User: What chemical problem does this site on a putative carboxylesterase from Deinococcus pose for a minibinder?

Reply: The site mixes loops rich in glycine and polar residues with hydrophobic side chains and charges of both signs. A binder has to cover the greasy parts while finding partners for the polar groups it buries. All structures and effects here come from comparing computed models, and none is measured.

User: The target sequence is: MTAEPGGHELTTIVQPPRAPQPGKAPALVLLHGVGANETSLLGLTPRLDPRLTIISVRAPLELHPGGYGFFRVQFTPEPVIVPHEAEASRQMLIEFLPRLVRQHGIDPEKVFVLGFSQGAIIGASVALSRPDLVAGLVMLSGRILPEARPHFQPRDGLDHLPVFVGHGVADSKLGIHHGRASQALLAELGVQLTCREYDMGHEISPQELDDVNAWLSDRL

The starting binder, 66 residues long, is: MSEEELKEVLDSLAEDEYMMFRFHLYELERLIKNAGGSPEGWRKVIKLAIYLIRKLIKYYKRYKAQ

Here is the predicted structure of the unmutated complex.
């Protein structure tokens, strides 16, 4: 382990709602991919519902200057993860989310998590183990970690959790079979599943983002 | 820059950098389709194209400096 687990503070960028409403705001927590940082997904936020508070979280492990991750991987042909790092990251996020809610005046029933790639992987581990902390999960180009499965809630703890799964059919980093395996497992777990496949690689297209935003807006 | 060099530069990007580059490229394609005969539509196209070219030059310089 190359980073200390911190249960109380992760680096974030917070964008207040562009169209604030009376009362506590909903939030979208952004979890970036491996080797990126808390600024990496912010280019997407102008297309997202203006009622949202955006909270972009820096992953806890510094892999290189300016590049962060939730756990280390080797890619070729399948990812080989460091399981204790992934578990530490799951625990840190679980502890950190309630603090974000209090700190930024967030409606605790309207905390959504969106992750891309490694961020989607960890976001799923958080949401499926602590569905009480999130209103919904957006998994983009990710997979479900078998290593986190012992922490998942049973079906009756997950049957109200909305989950959006998006994946590129030509994804060469995490092949489409990962997206399809995620869909199958999530259906078995009983979440409220929305699945979309796109003619793209390991990426987020504007069409995918528009679908995600519609999905989010319907649930705010 | 050759097609092979372009591929090498893009392969050197962090996945979120590549994803954002592709996201803007998709957006450029959409803007072109929607521009019609509108000068304002084509101004948006040109602005985004220049942004993408500047990003690619930055990535190329970074790649060559390694």
């Amino acid at each position: 382990m190359t980073a200390e687990p911190g249960g109380h503070e992760l680096t974030t960028i917070v964008q207040p709602p562009r169209a604030p409403q009376p009362g506590k705001a909903p939030a979208l927590v952004l979890l970036h991919g491996v080797g990126a940082n808390e600024t990496s997904l912010l280019g997407l936020t102008p297309r997202l519902d203006p009622r949202l508070t955006i909270i972009s979280v820096r992953a806890p492990l510094e892999l290189h200057p300016g590049g962060y991750g939730f756990f280390r991987v080797q890619f070729t042909p399948e990812p080989v993860i460091v399981p204790h790092e992934a578990e530490a990251s799951r625990q840190m996020l679980i502890e950190f989310l309630p603090r974000l809610v209090r700190q930024h005046g967030i409606d605790p029933e309207k905390v959504f998590v969106l992750g891309f790639s490694q961020g989607a992987i960890i976001g799923a581990s958080v949401a499926l183990s602590r569905p009480d902390l999130v209103a919904g999960l957006v998994m983009l180009s990710g997979r479900i970690l078998p290593e986190a499965r012992p922490h998942f809630q049973p079906r009756d703890g997950l049957d109200h959790l909305p989950v959006f799964v998006g994946h590129g059919v030509a994804d060469s980093k995490l092949g489409i079979h990962h997206g399809r395996a995620s869909q199958a497992l999530l259906a078995e777990l009983g979440v409220q599943l929305t699945c979309r496949e796109y003619d793209m690689g390991h990426e987020i297209s504007p069409q995918e983002l528009d679908d995600v935003n519609a999905w989010l807006s319907d649930r705010l | 820059m050759s097609e092979e060099e372009l591929k090498e530069v893009l392969d050197s990007l962090a996945e979120d950098e590549y994803m954002m580059f592709r996201f803007h490229l998709y957006e450029l394609e959409r803007l072109i389709k929607n521009a019609g005969g509108s000068p304002e539509g084509w101004r948006k196209v040109i602005k985004l194209a220049i942004y993408l070219i500047r990003k690619l030059i930055k990535y190329y310089k970074r790649y060559k400096a390694q």

The first step is Y63W, in the binder's third helix, where the tyrosine has no steady contact with the target. Is it affinity-enhancing, affinity-reducing or neutral?

Reply: Neutral, by prediction. The tryptophan finds no steady contact either, so swapping rings here probably leaves the interface alone. The starting design remains the current lead.

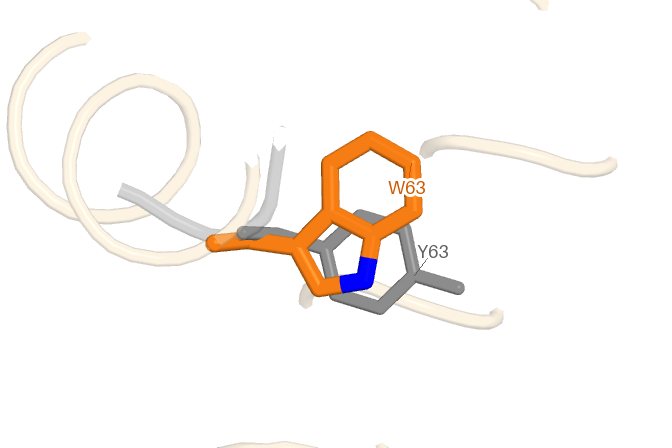
Y63W, with no target residue near enough to draw; close-ups show the old side chain in gray, the new in orange and target residues in blue. In every panel, a dashed line is a polar contact in that particular model; the description keeps to bonds found in a majority of the models.

User: Binder R22, in the second helix, lies against target E203 and forms a salt bridge with it. What is the expected outcome of R22Q?

Reply: Probably diminished binding. The variant has no reliable pose, so its contacts cannot be read. Glutamine is shorter and uncharged, which suggests that the salt bridge matters. R22 stays.

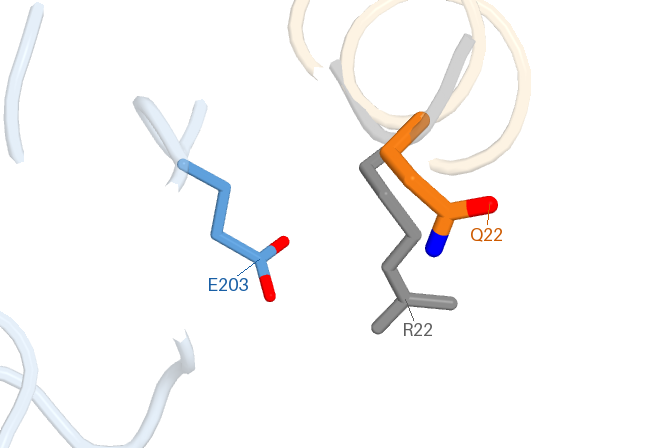
R22Q beside target E203.

User: One turn along, binder Y26 hydrogen-bonds to target E203 and rests on E203, S205 and P206. Is binding lost with Y26R?

Reply: No, it is predicted to improve. Arginine still covers S205 and P206, reaches M200, forms a salt bridge with E203 and hydrogen-bonds to the backbone of D199. A long, positive side chain seems to suit this acidic loop. The Y26R variant becomes the current lead.

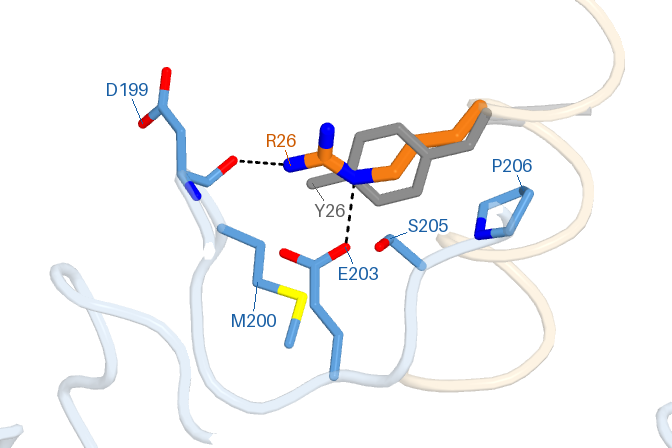
Y26R with target D199, M200, E203, S205 and P206.

User: Binder A14, in the loop before the second helix, only grazes target G35. Is binding worse or better with A14I?

Reply: Better, in the models. Isoleucine settles against G35 and A36, and binder D16 gains a hydrogen bond to target S40. The larger hydrophobic side chain probably covers surface that alanine cannot reach, and may steady its neighbors. The current lead now carries Y26R and A14I.

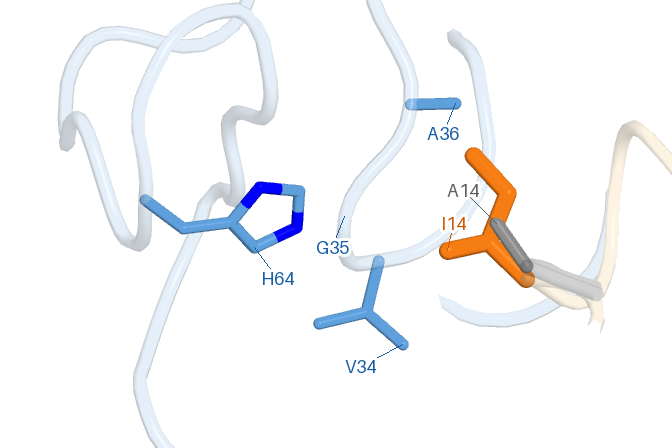
A14I with target V34, G35, A36 and H64.

User: Binder E27, in the second helix, forms a salt bridge with target R47. How would you classify E27Y?

Reply: As about neutral for predicted affinity. Tyrosine gives up the salt bridge but lies against R47 and P206, while binder R30 picks up a salt bridge with target D210. The gains and the loss may cancel. The current lead keeps E27.

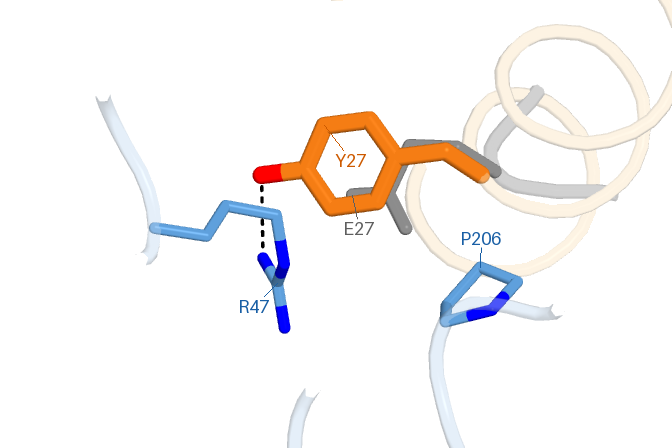
E27Y with target R47 and P206.

User: Binder F23, in the middle of that helix, touches target L44, R47, I204, S205, P206 and L209. What should I expect from F23L?

Reply: Weaker predicted binding. Leucine holds on to only S205 and P206. It is hydrophobic too, but apparently too small to span the space from L44 to L209 as the ring does. F23 stays.

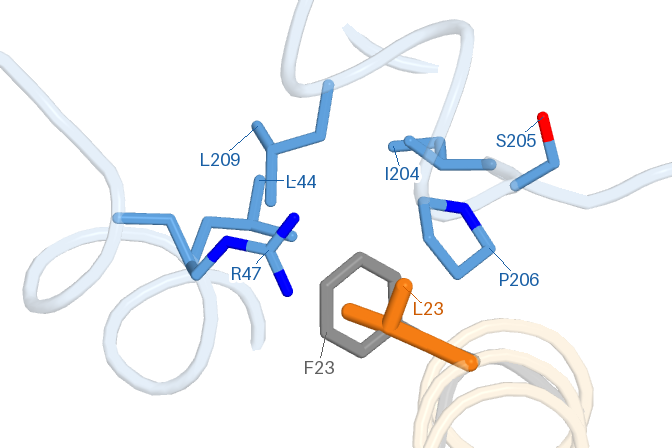
F23L with target L44, R47, I204, S205, P206 and L209.

User: Binder E15, at the start of the helix, sits against target G33, V34, F116 and H202. It hydrogen-bonds to S117, H202 and the V34 backbone. Does E15R cost any binding?

Reply: Yes, predicted binding declines sharply, and the models settle on no dependable pose. Arginine reverses the charge and offers hydrogen-bond donors where glutamate offers acceptors, so it probably cannot satisfy the same partners. The mutation is dropped.

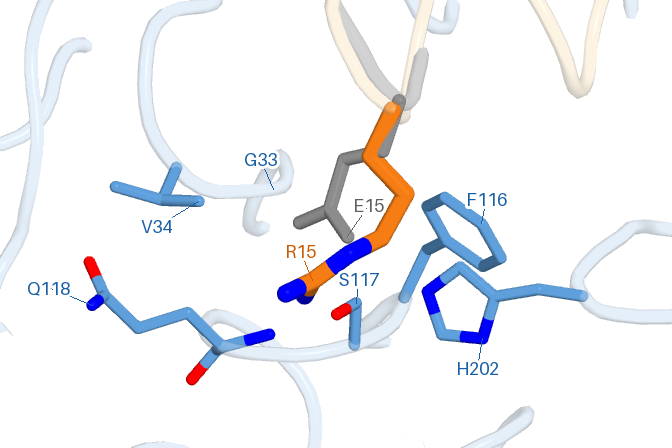
E15R laid onto the earlier design's pose, with target G33, V34, F116, S117, Q118 and H202.

User: Is binding worse or better with E15Y, in place of that same glutamate and its bonds to V34, S117 and H202?

Reply: Much worse, by prediction, and again the pose is uncertain. Tyrosine can hydrogen-bond, but a neutral hydroxyl on a bulky ring is probably a poor substitute for a carboxylate. E15 stays.

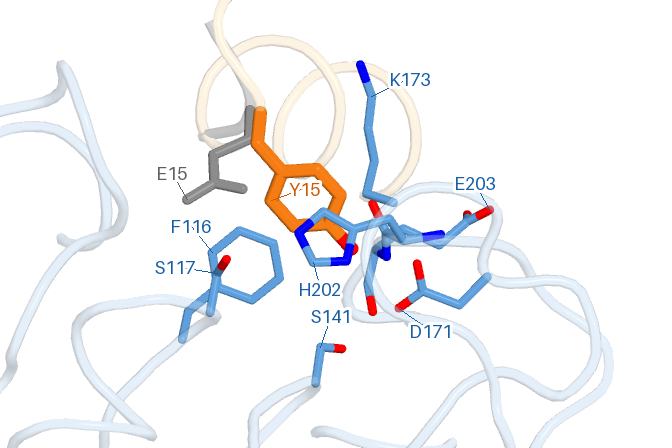
E15Y laid onto the earlier design's pose, with target F116, S117, S141, D171, K173, H202 and E203.

User: Next door, binder D16 hydrogen-bonds to target S40 and the G33 backbone, and touches A36, S40 and F116. Does D16M enhance affinity, reduce it or leave it alone?

Reply: It greatly reduces predicted affinity. Methionine contacts G33, A36, S40, L41 and F116, but makes none of the hydrogen bonds. Binder E15 loses its contact with G33 and its bond to the V34 backbone, and I14 loses A36. E27 gains packing against target R47, yet that evidently does not make up for disturbing the polar network. D16 stays.

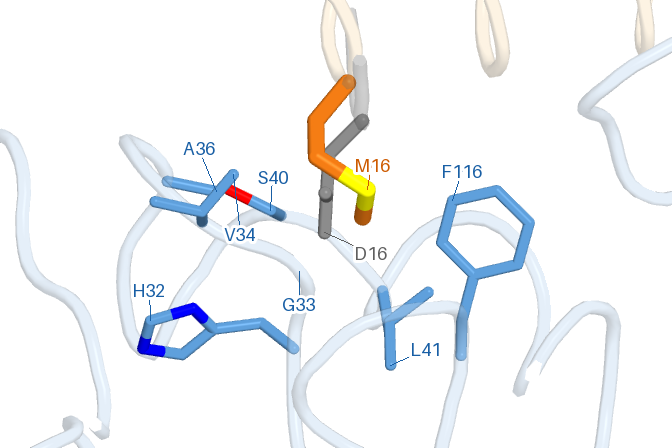
D16M with target H32, G33, V34, A36, S40, L41 and F116.

User: Back at binder R22, with its packing and salt bridge to target E203, what is the likely outcome of R22F?

Reply: Binding is expected to weaken. Phenylalanine still leans on E203 but cannot pair with its charge, and binder R26 loses its bond to the D199 backbone. Taken with R22Q, this suggests that the position needs positive charge as well as contact. The current lead is unchanged.

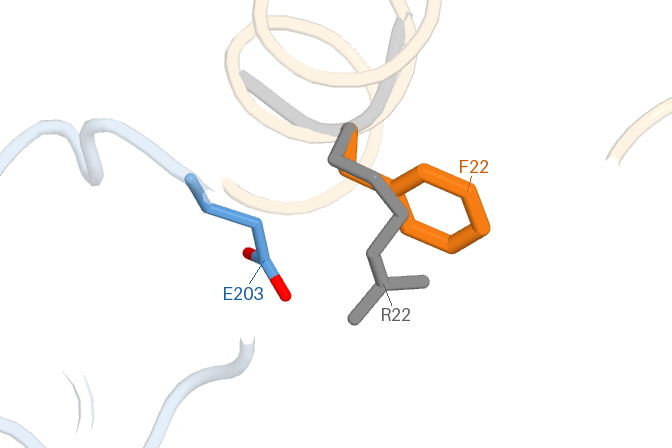
R22F beside target E203.

User: E15M puts a flexible, unbranched side chain where the glutamate bonds to target V34, S117 and H202. Is binding lost?

Reply: Yes, the models show a steep decline. Methionine touches F116 and H202 without any hydrogen bonds, and binder D16 loses its bond to S40. Since methionine is close to glutamate in size, the missing carboxylate is the likelier cause. E15 is kept.

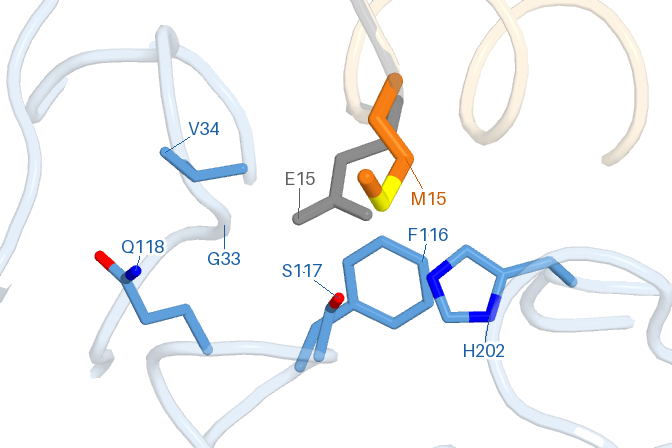
E15M with target G33, V34, F116, S117, Q118 and H202.

User: And with E15L, a branched side chain at that same spot between target G33, V34, F116 and H202, is binding worse or better?

Reply: Far worse, as modelled. Leucine touches K173 and H202, and binder M20 gains contact with target L41, but the glutamate's hydrogen bonds are gone, as is the bond from D16 to S40. Every replacement so far points to a need for the carboxylate, and the current lead retains it.

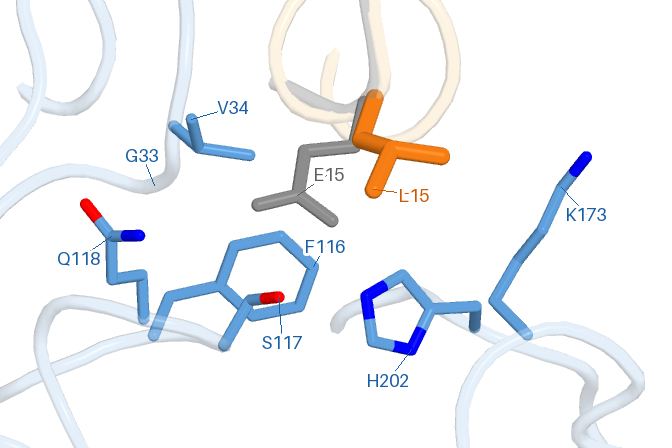
E15L with target G33, V34, F116, S117, Q118, K173 and H202.

User: D16S puts a small polar residue where the aspartate bonds to target G33 and S40. How do you classify it?

Reply: As affinity-reducing in the predictions, though less so than D16M. Serine only brushes A36 and S40, and binder I14 loses contact with A36. It is probably too short to make the aspartate's bonds, but less disruptive than a large side chain. D16 stays.

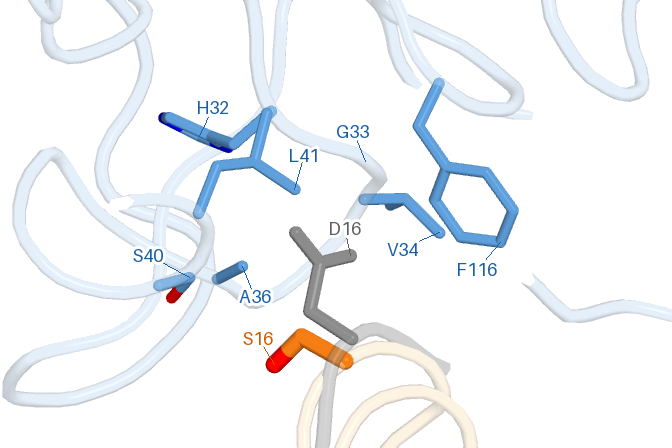
D16S with target H32, G33, V34, A36, S40, L41 and F116.

User: What outcome is expected for D16W, in the aspartate's place against target G33, A36, S40 and F116?

Reply: Probably much weaker binding, with no trustworthy pose to inspect. Tryptophan removes the carboxylate and adds a great deal of bulk. The milder loss with serine fits the idea that both changes hurt. The mutation is not kept.

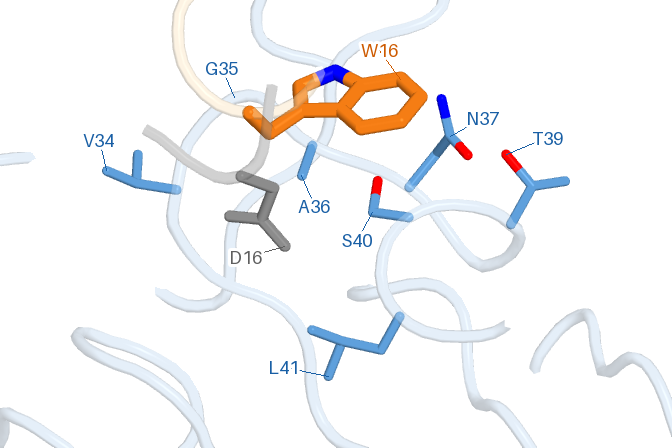
D16W with target V34, G35, A36, N37, T39, S40 and L41.

User: Binder M20, also in the second helix, rests on target G43 and L44. Is binding lost with M20S?

Reply: Yes, it is predicted to fall a long way. Serine makes no lasting contact with the target, and binder R26 loses its bond to the D199 backbone. Glycine leaves room on the target's helix that methionine can fill, and a short polar side chain probably leaves that patch uncovered. M20 stays.

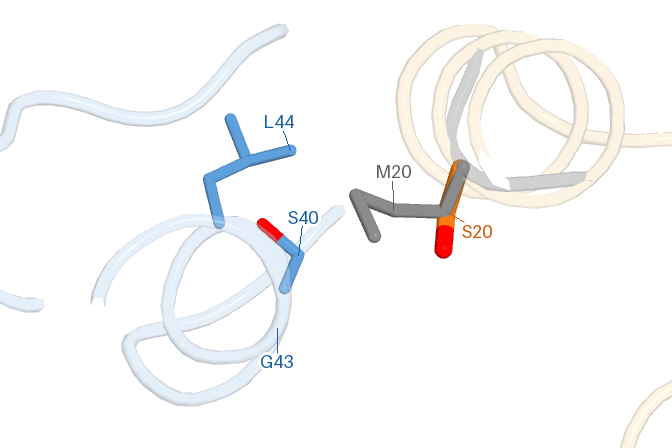
M20S with target S40, G43 and L44.

User: Binder R26 pairs with target E203, bonds to the D199 backbone and covers M200, S205 and P206. Does R26H make binding worse or better?

Reply: Worse, according to the models. Histidine hydrogen-bonds to E203 and touches P206, but misses D199, M200 and S205, and binder F23 loses contact with I204. Being shorter and mostly uncharged, it seems unable to do arginine's job. R26 stays.

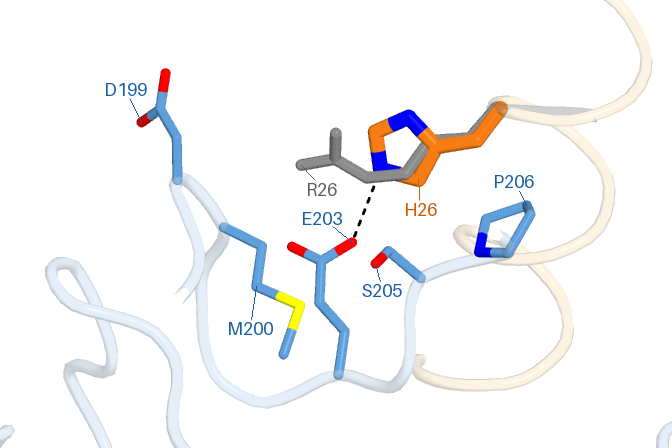
R26H with target D199, M200, E203, S205 and P206.

User: R26Y restores the starting tyrosine, now with I14 present, in place of the arginine that reaches target D199 and E203. Is that enhancing, reducing or neutral?

Reply: Reducing, in terms of predicted affinity. Tyrosine resumes its hydrogen bond to E203 and its packing on E203, S205 and P206. The salt bridge and the D199 and M200 contacts disappear, and binder D16 loses its bond to S40. Arginine's charge and reach appear to help with or without I14, so it is kept.

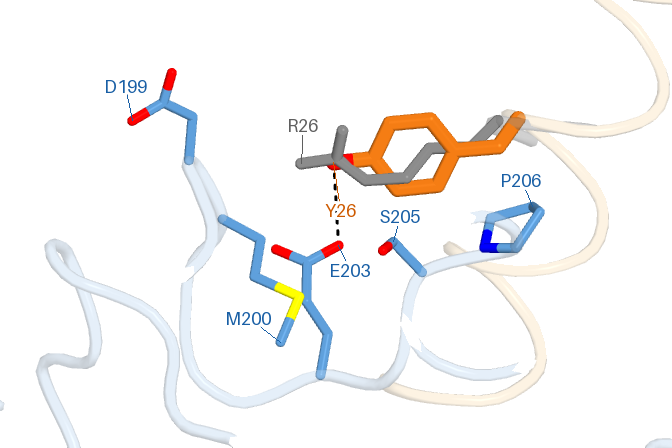
R26Y with target D199, M200, E203, S205 and P206.

User: Which design comes out best overall?

Reply: The one carrying A14I and Y26R. It is predicted to bind far better than the starting design, and its interface is modelled with confidence.

Its sequence is: MSEEELKEVLDSLIEDEYMMFRFHLRELERLIKNAGGSPEGWRKVIKLAIYLIRKLIKYYKRYKAQ

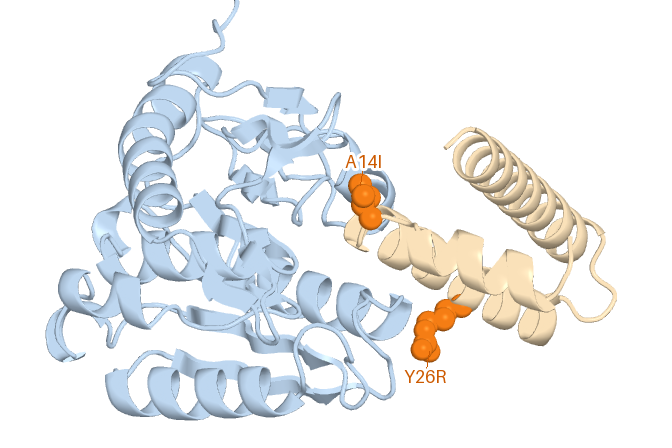
The final complex, with the target in pale blue, the binder in pale orange and the side chains that differ from the start as orange spheres.

User: So what does this target want from a binder?

Reply: The predictions favor a helix that presents acidic, hydrophobic and basic side chains in that order. Binder E15 supplies a carboxylate for target S117, H202 and the V34 backbone, and D16 supplies a compact one for S40 and the G33 backbone. Just before them, I14 covers target G35 and A36.

In the middle, the models favor large hydrophobic residues: binder M20 over target G43 and L44, and the F23 ring between L44 and L209. Binder M19 also lies on target F116, E203 and I204, though no mutation tests it. Farther along, arginines at binder positions 22 and 26 pair with target E203, and R26 also reaches the D199 backbone. Positions 27 and 63 each tolerate the substitution tried.

The predictions argue against shrinking M20 or F23, removing the charge at 22 or 26, and especially replacing the carboxylates at 15 and 16 with bulky or hydrophobic side chains.